Mutating a nanobody against a Parabacteroides DUF6429 protein

The target is a DUF6429 domain-containing protein from an unclassified Parabacteroides: MKTIDEVKRDLTLILLYLNSWEEQAHVPYRRSWKGYDFDDIDKLIEQEFISGKHTSKSISFYEEGIAKAKELAKEYGIEV

The starting binder is a 112-residue nanobody: EVQLVESGGGLVQAGGSLRLSCVASGITIGNLQMAWYRQPPGNERDWVATIGRLGTYYADSVKGRFTVSRDNAKNTLYLQMNSLEPEDTATYYCWDLRYEIWGQGTLVTVSS

Folding the sequences together gives this model.
Amino acid sequence: MKTIDEVKRDLTLILLYLNSWEEQAHVPYRRSWKGYDFDDIDKLIEQEFISGKHTSKSISFYEEGIAKAKELAKEYGIEV
Amino acid sequence: EVQLVESGGGLVQAGGSLRLSCVASGITIGNLQMAWYRQPPGNERDWVATIGRLGTYYADSVKGRFTVSRDNAKNTLYLQMNSLEPEDTATYYCWDLRYEIWGQGTLVTVSS
């Protein structure tokens, strides 16, 4: 069973993906604005799902982060 | 400091081949997500190819002709360009997702 903190981090990654955009059409390079708990963002960066400098207003998805966001979305009953 | 340096550009006849290199310093490219972009004369920079941990990805215009690869022992990203067309004329740049750093570019000119 997941803890509340684990669920919050899962939902953060899902929200980052749902609000993400492609930098160019058909490019496997997605970005998303920050605006979530800094601890959750930092842990997602540490896990190498996303990349982002502390000074940036946005993050970039690693390929693995996109895959994980889709997996988690399905787990939470969200179609992506 | 992190640097990316492209090389291997030049003048080539249509139908020919070139291999571009992008040597990284200050980082180990290992499993980083990295990409090639190109900027045709007087146009915007366009995505060409990406290599990541899960696979390789190509723009429709180069699919089947270009291959992105890397040699971790040489800390180098490659772009093999075959069946070159005049429309492939551009300055080619390598880029990495982690540091969001561009190289200086290498010019490829494809003549008819």

The site takes in the target's loop residues Gln24, His26, Val27, Pro28, Tyr29, Glu48, Ser51, Lys53 and Tyr62, strand residues Ser60 and Phe61, and helical residues Glu63 and Glu64. The nanobody meets it with its framework and all three binding loops, CDR1 to CDR3. Numbering is sequential along each chain rather than by an antibody scheme, and every mutation is in the binder.

All structures and binding effects here are computed, not measured. Each mutant is built on and compared with the baseline, the best design so far.

The first mutant is G52P+L97N+Y99G. In CDR2, Gly52 grazes target Glu63. In CDR3, Leu97 rests against target Tyr29, Ser60 and Tyr62, while Tyr99 just reaches target Lys53. Predicted affinity falls sharply, and no reliable pose emerges. Polar asparagine may suit the tyrosine patch poorly, but the mutations cannot be judged separately.

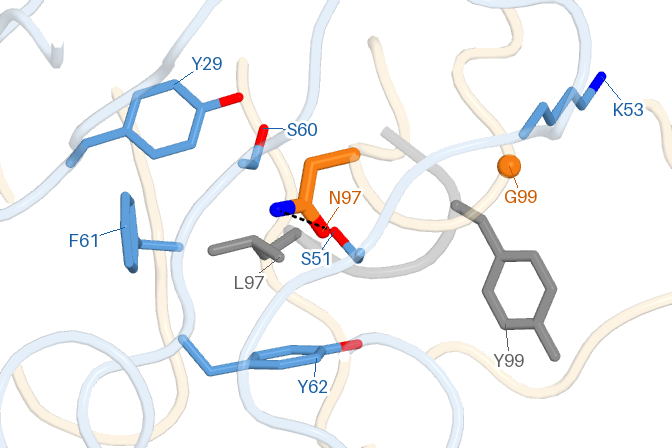
L97N and Y99G near target Tyr29, Lys53 and Tyr62, with old side chains gray, new ones orange and target residues blue. Here and below, any dashes link polar atoms that lie close in one sampled model; a bond that most other predictions lack is treated as absent in the text.

T50S+G52N+L54R lies entirely in CDR2. Thr50 contacts target Pro28, Gly52 skims target Glu63, and Leu54 leans on that glutamate and hydrogen-bonds to it through the backbone. This is a poorer predicted binder. Its placement is uncertain, so there are no new contacts from which to read a cause.

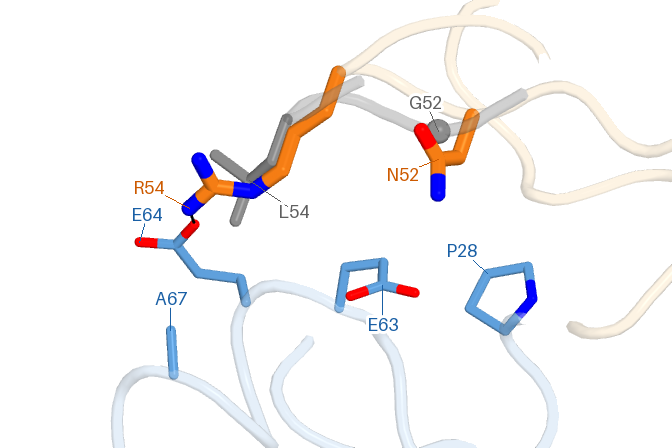
L54R and G52N beside target Pro28, Glu63 and Glu64.

G55H+L97F+E100I changes Gly55, whose backbone bonds to target Glu63, Leu97 on the target's tyrosine patch, and CDR3's Glu100, which forms a salt bridge with target Arg31. The calculation strongly disfavors it and gives no dependable pose. Removing the charge pair or crowding the interface with rings could each contribute.

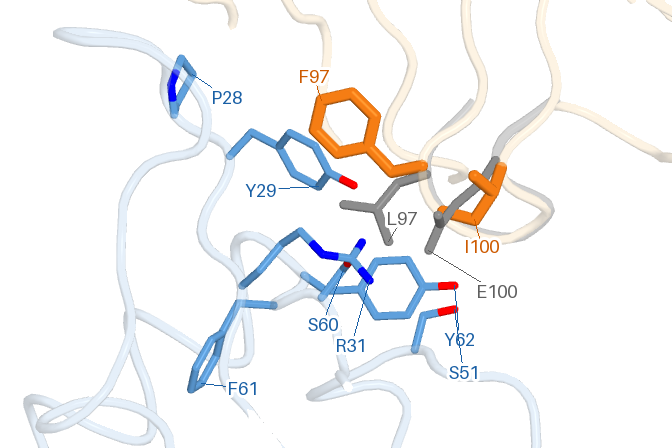
L97F and E100I, laid onto the earlier design's pose, near target Tyr29, Arg31 and Tyr62.

Y57N replaces a CDR2 tyrosine that lies against target Pro28 and Glu63 and hydrogen-bonds to the latter. Predicted affinity is about unchanged, and the starting design remains the baseline. Asn57 hardly reaches target Glu63, the backbones of binder Arg53 and Leu54 lose their bonds to it, and binder Thr50 comes away from target Pro28. The contacts do not explain why these losses cost so little.

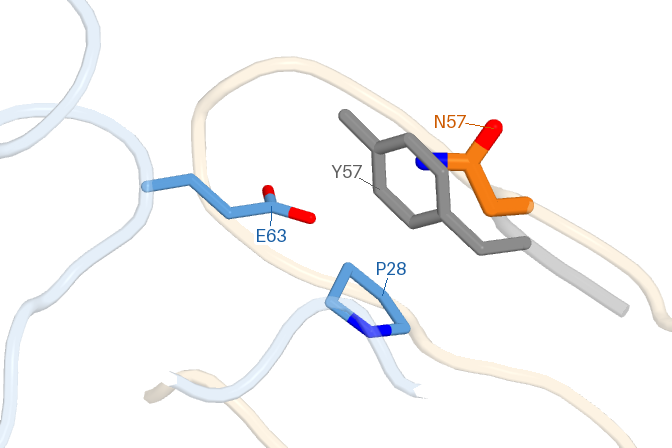
Y57N with target Pro28 and Glu63.

R53G removes a CDR2 arginine that forms salt bridges with target Glu48 and Glu64, presses against the latter, and bonds through its backbone to target Glu63. Predicted affinity rises, and this mutant becomes the baseline. Gly53 only brushes target Glu63 and Glu64, so new contacts cannot account for the gain. Perhaps the arginine's charge pairs fail to repay the cost of immobilizing it and stripping away its water.

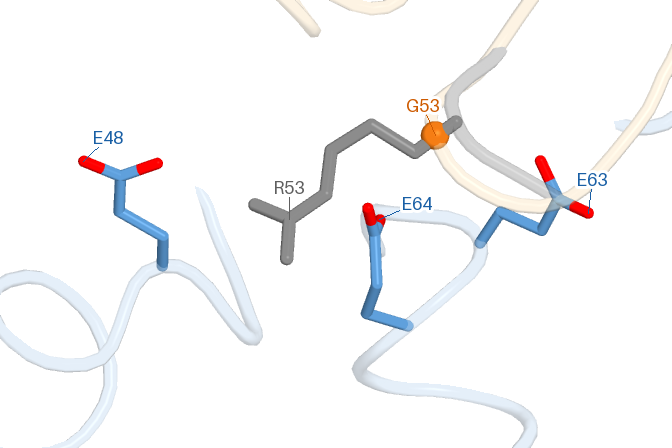
R53G with target Glu48, Glu63 and Glu64.

L54R+L97D+Y99Q follows. Leu54 now lies against target Glu63 and Glu64, Leu97 still covers the target's tyrosine patch, and Tyr99 is marginally in touch with target Lys53. The mutant is expected to be a much weaker binder and cannot be placed with confidence. Burying aspartate's charge against aromatic rings is a plausible penalty, though it is not tested alone.

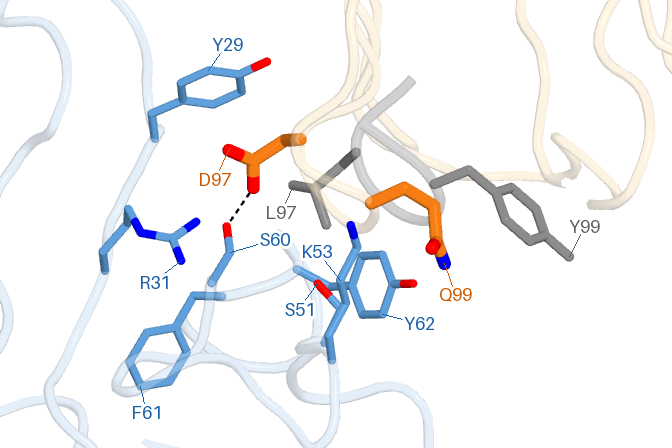
L97D and Y99Q near target Tyr29, Lys53 and Tyr62.

In T50Y+R98F+Y99E, Thr50 starts with only a glancing contact to target Pro28, as does Tyr99 to target Lys53. Arg98, in CDR3, pairs with target Glu48 and hydrogen-bonds to target Tyr62. The calculation favors the mutant, and all three mutations enter the baseline.

Tyr50 lies across target Val27 and Pro28 and hydrogen-bonds to the target's Pro28 backbone and Glu63. Phe98 meets target Tyr62, while Glu99 remains peripheral. Neighboring contacts adjust, with binder Leu54 taking over from framework Trp47 on target Pro28. Tyrosine's ring and hydroxyl seem well matched to a nonpolar surface edged with hydrogen-bond acceptors, but the gain belongs to the set.

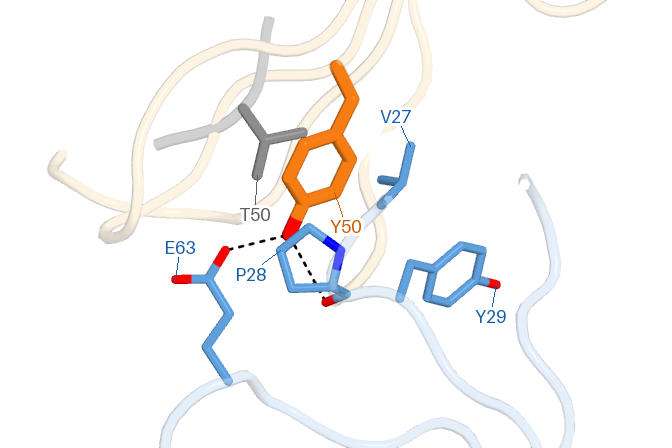
T50Y with target Val27, Pro28, Tyr29 and Glu63.

Y50T+G53R+F98R restores three starting residues, leaving only Y99E. It replaces Tyr50, which links the target's Pro28 loop to Glu63, Gly53, whose backbone now bonds to that glutamate, and Phe98 on target Tyr62. Predicted affinity drops steeply. Arg53 and Arg98 form salt bridges with target Glu64 and Glu48 respectively, but Thr50 scarcely meets target Pro28. The charge pairs apparently cannot replace the lost packing and hydrogen bonds, and Glu99 alone does not sustain the gains.

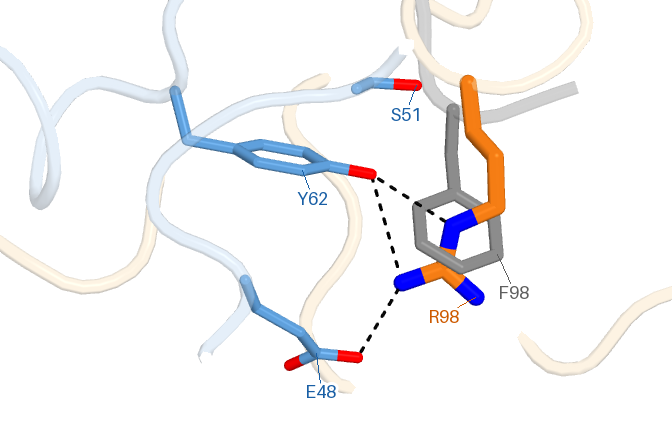
F98R with target Glu48, Ser51 and Tyr62.

F98L changes just the ring that sits against target Tyr62. The result is a far poorer predicted binder. Leu98 merely grazes target Ser51, and binder Tyr50 loses its bond to the target's Pro28 backbone. Hydrophobicity alone seems insufficient here, and reaching target Tyr62 may take a longer or flatter side chain.

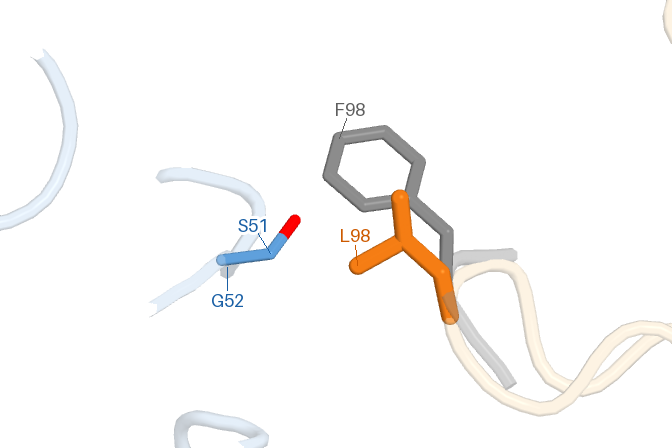
F98L, with the old binder laid onto the new pose, near target Ser51 and Gly52.

G52Y puts a ring where glycine has only slight contact with target Glu63. This mutant is expected to be a stronger binder and becomes the baseline. The pose shifts, with Tyr52 nestling against target Pro28, Tyr29 and Glu63 and bonding to the backbone of target Phe61 and Glu63. Binder Tyr37 and Tyr50 gain hydrogen bonds to target Gln24, while CDR1's Gln33 releases target Tyr62 and Glu63. The new contacts presumably outweigh those given up.

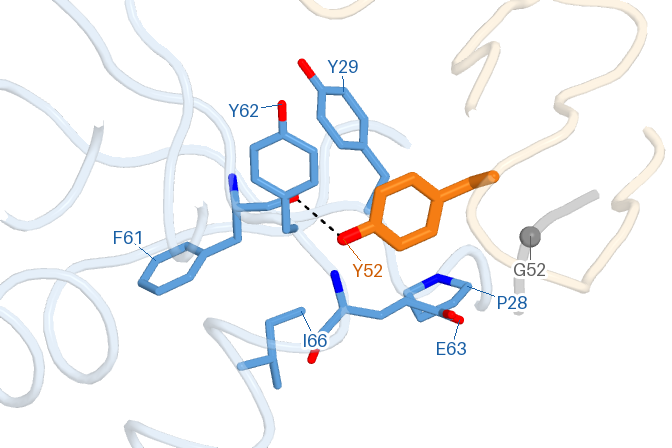
G52Y among target Pro28, Tyr29, Phe61 and Glu63.

L54W+Y57K+F98I starts from this shifted pose, where Leu54 skims target Glu63, Tyr57 covers target Val27 and Pro28, and Phe98 sits among target Tyr29, Ser51, Ser60 and Tyr62. It is heavily disfavored by the calculation, with no trustworthy pose. Losing two well-seated rings is a likely cause, consistent with F98L, although the bulky tryptophan may also matter.

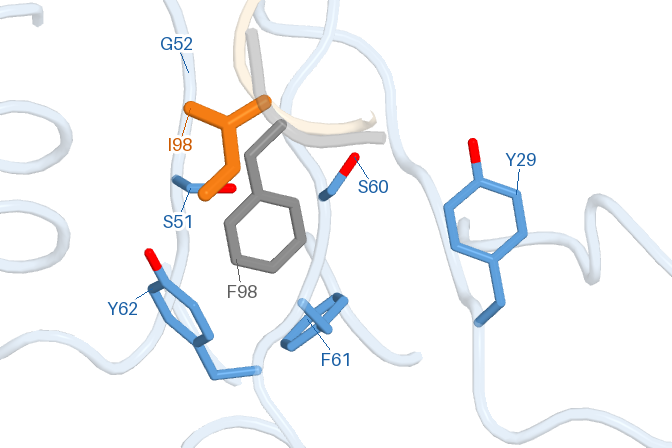
F98I near target Tyr29, Ser51, Ser60 and Tyr62.

Y52G+G53I+F98R takes Tyr52 off target Pro28, Tyr29 and Glu63, replaces Gly53 at the fringe of that glutamate, and exchanges Phe98 on the target's tyrosine patch. Predicted affinity rises, making this the baseline.

The pose moves again. Ile53 rests on target Glu64 and bonds through its backbone to target Glu63, which Gly52 only brushes. Arg98 pairs with target Glu48, lies along target Tyr62 and makes a backbone bond to target Ser51. Binder Gln33 regains its contacts, while binder Tyr37 and Tyr50 leave target Gln24. The mutations may work together to support a different fit, and none can be credited alone.

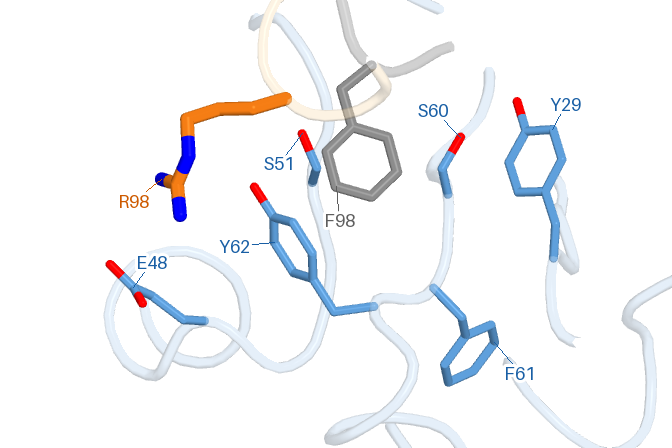
F98R among target Tyr29, Glu48, Ser51 and Tyr62.

G52T alters the restored glycine at the edge of target Glu63. The mutant is a much poorer predicted binder. Thr52 gains a hydrogen bond to that glutamate, but binder Tyr50 and Ile53 lose theirs, and Tyr50 also loses its bond to the target's Pro28 backbone. Since tyrosine is favored here in an earlier background, size alone is an unlikely explanation. Threonine may disturb its neighbors without offering a ring's compensating contacts.

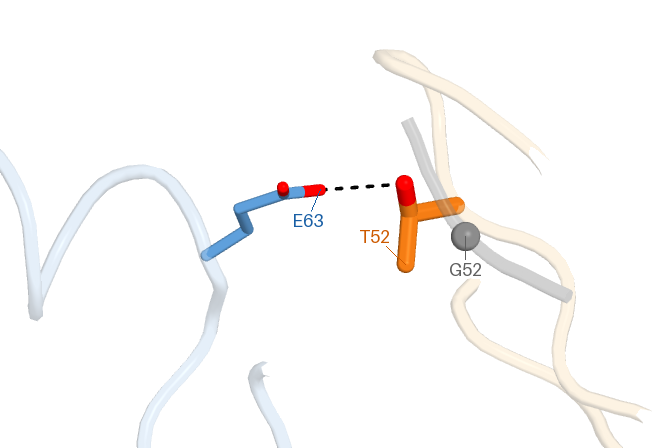
G52T beside target Glu63.

Y50K replaces the tyrosine that spans target Val27, Pro28 and Tyr29 and bonds to the target's Pro28 backbone and Glu63. Predicted affinity falls a long way, and the pose is unresolved. Lysine could in principle pair with the glutamate, but its flexible chain probably cannot stand in for a broad ring and a well-placed hydroxyl.

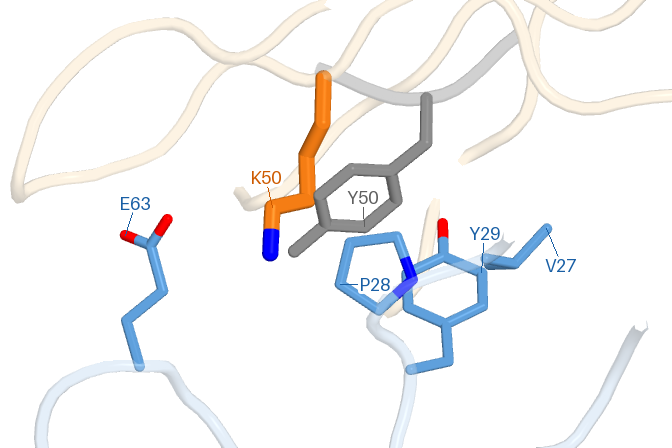
Y50K with target Val27, Pro28, Tyr29 and Glu63.

L54V shortens a residue that touches target Pro28 and Glu63 and bonds to the latter through its backbone. The calculation is essentially indifferent, so the baseline keeps leucine. Val54 retains both interactions with target Glu63 but leaves target Pro28, while binder Tyr57 picks up target His26. The preserved and added contacts may offset the loss.

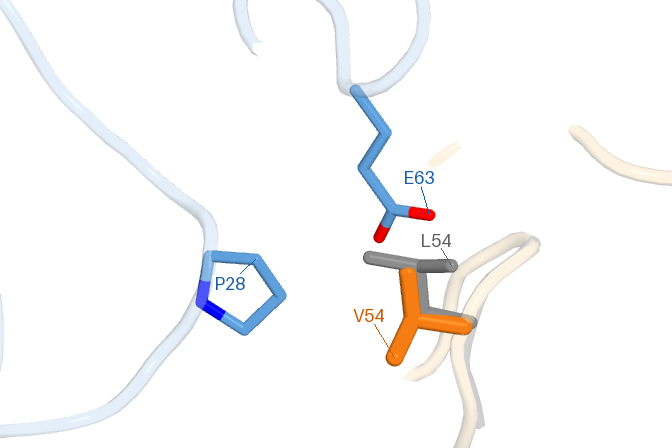
L54V with target Pro28 and Glu63.

Y50G+Y57I+L97M changes Tyr50 and Tyr57, both seated on target Val27 and Pro28, along with Leu97 on target Tyr29, Ser60 and Tyr62. It is expected to bind far more weakly, and no convincing pose is found. Stripping both rings from the target's loop probably contributes, though methionine's share is unknown.

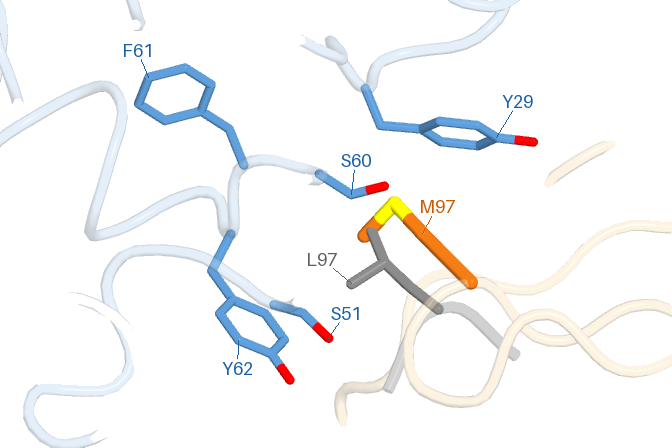
L97M near target Tyr29, Ser60 and Tyr62.

The best design overall is the baseline produced by Y52G+G53I+F98R: EVQLVESGGGLVQAGGSLRLSCVASGITIGNLQMAWYRQPPGNERDWVAYIGILGTYYADSVKGRFTVSRDNAKNTLYLQMNSLEPEDTATYYCWDLREEIWGQGTLVTVSS

Its net difference from the start is T50Y+R53I+Y99E. It is a far better predicted binder than the starting nanobody, with an interface modelled at moderate confidence.

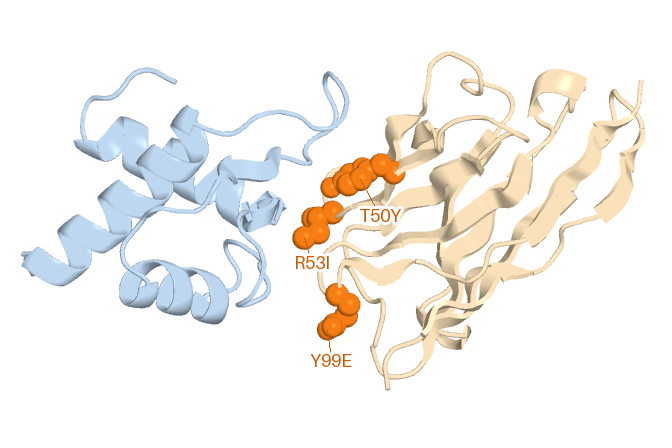
The final complex, with the target pale blue, the binder pale orange and side chains that differ from the start as orange spheres.

The predictions favor a binder that covers the target's Val27 to Tyr29 loop with aromatic side chains and offers hydrogen bonds to target Glu63. Binder Tyr50 does both, supported on the loop by Trp47, Trp95 and Tyr57, although the last is replaceable in the starting design. Binder Gln33 and the backbone at positions 53 and 54 also hold the glutamate. Isoleucine fits at 53, where even glycine is preferred to arginine, and either leucine or valine serves at 54. Binder position 52 depends on the pose, taking glycine in the final fit and tyrosine in the shifted one.

In CDR3, the favored designs keep Leu97 on the target's tyrosine patch, though its replacements are only tested alongside other mutations. Position 98 appears to need a side chain that reaches target Tyr62, either phenylalanine or arginine, which can also pair with target Glu48. Position 99 makes little contact. The calculations argue against lysine or small residues at binder position 50, threonine at 52 and leucine at 98, and against assuming that more positive charge will help simply because the site is rich in glutamate.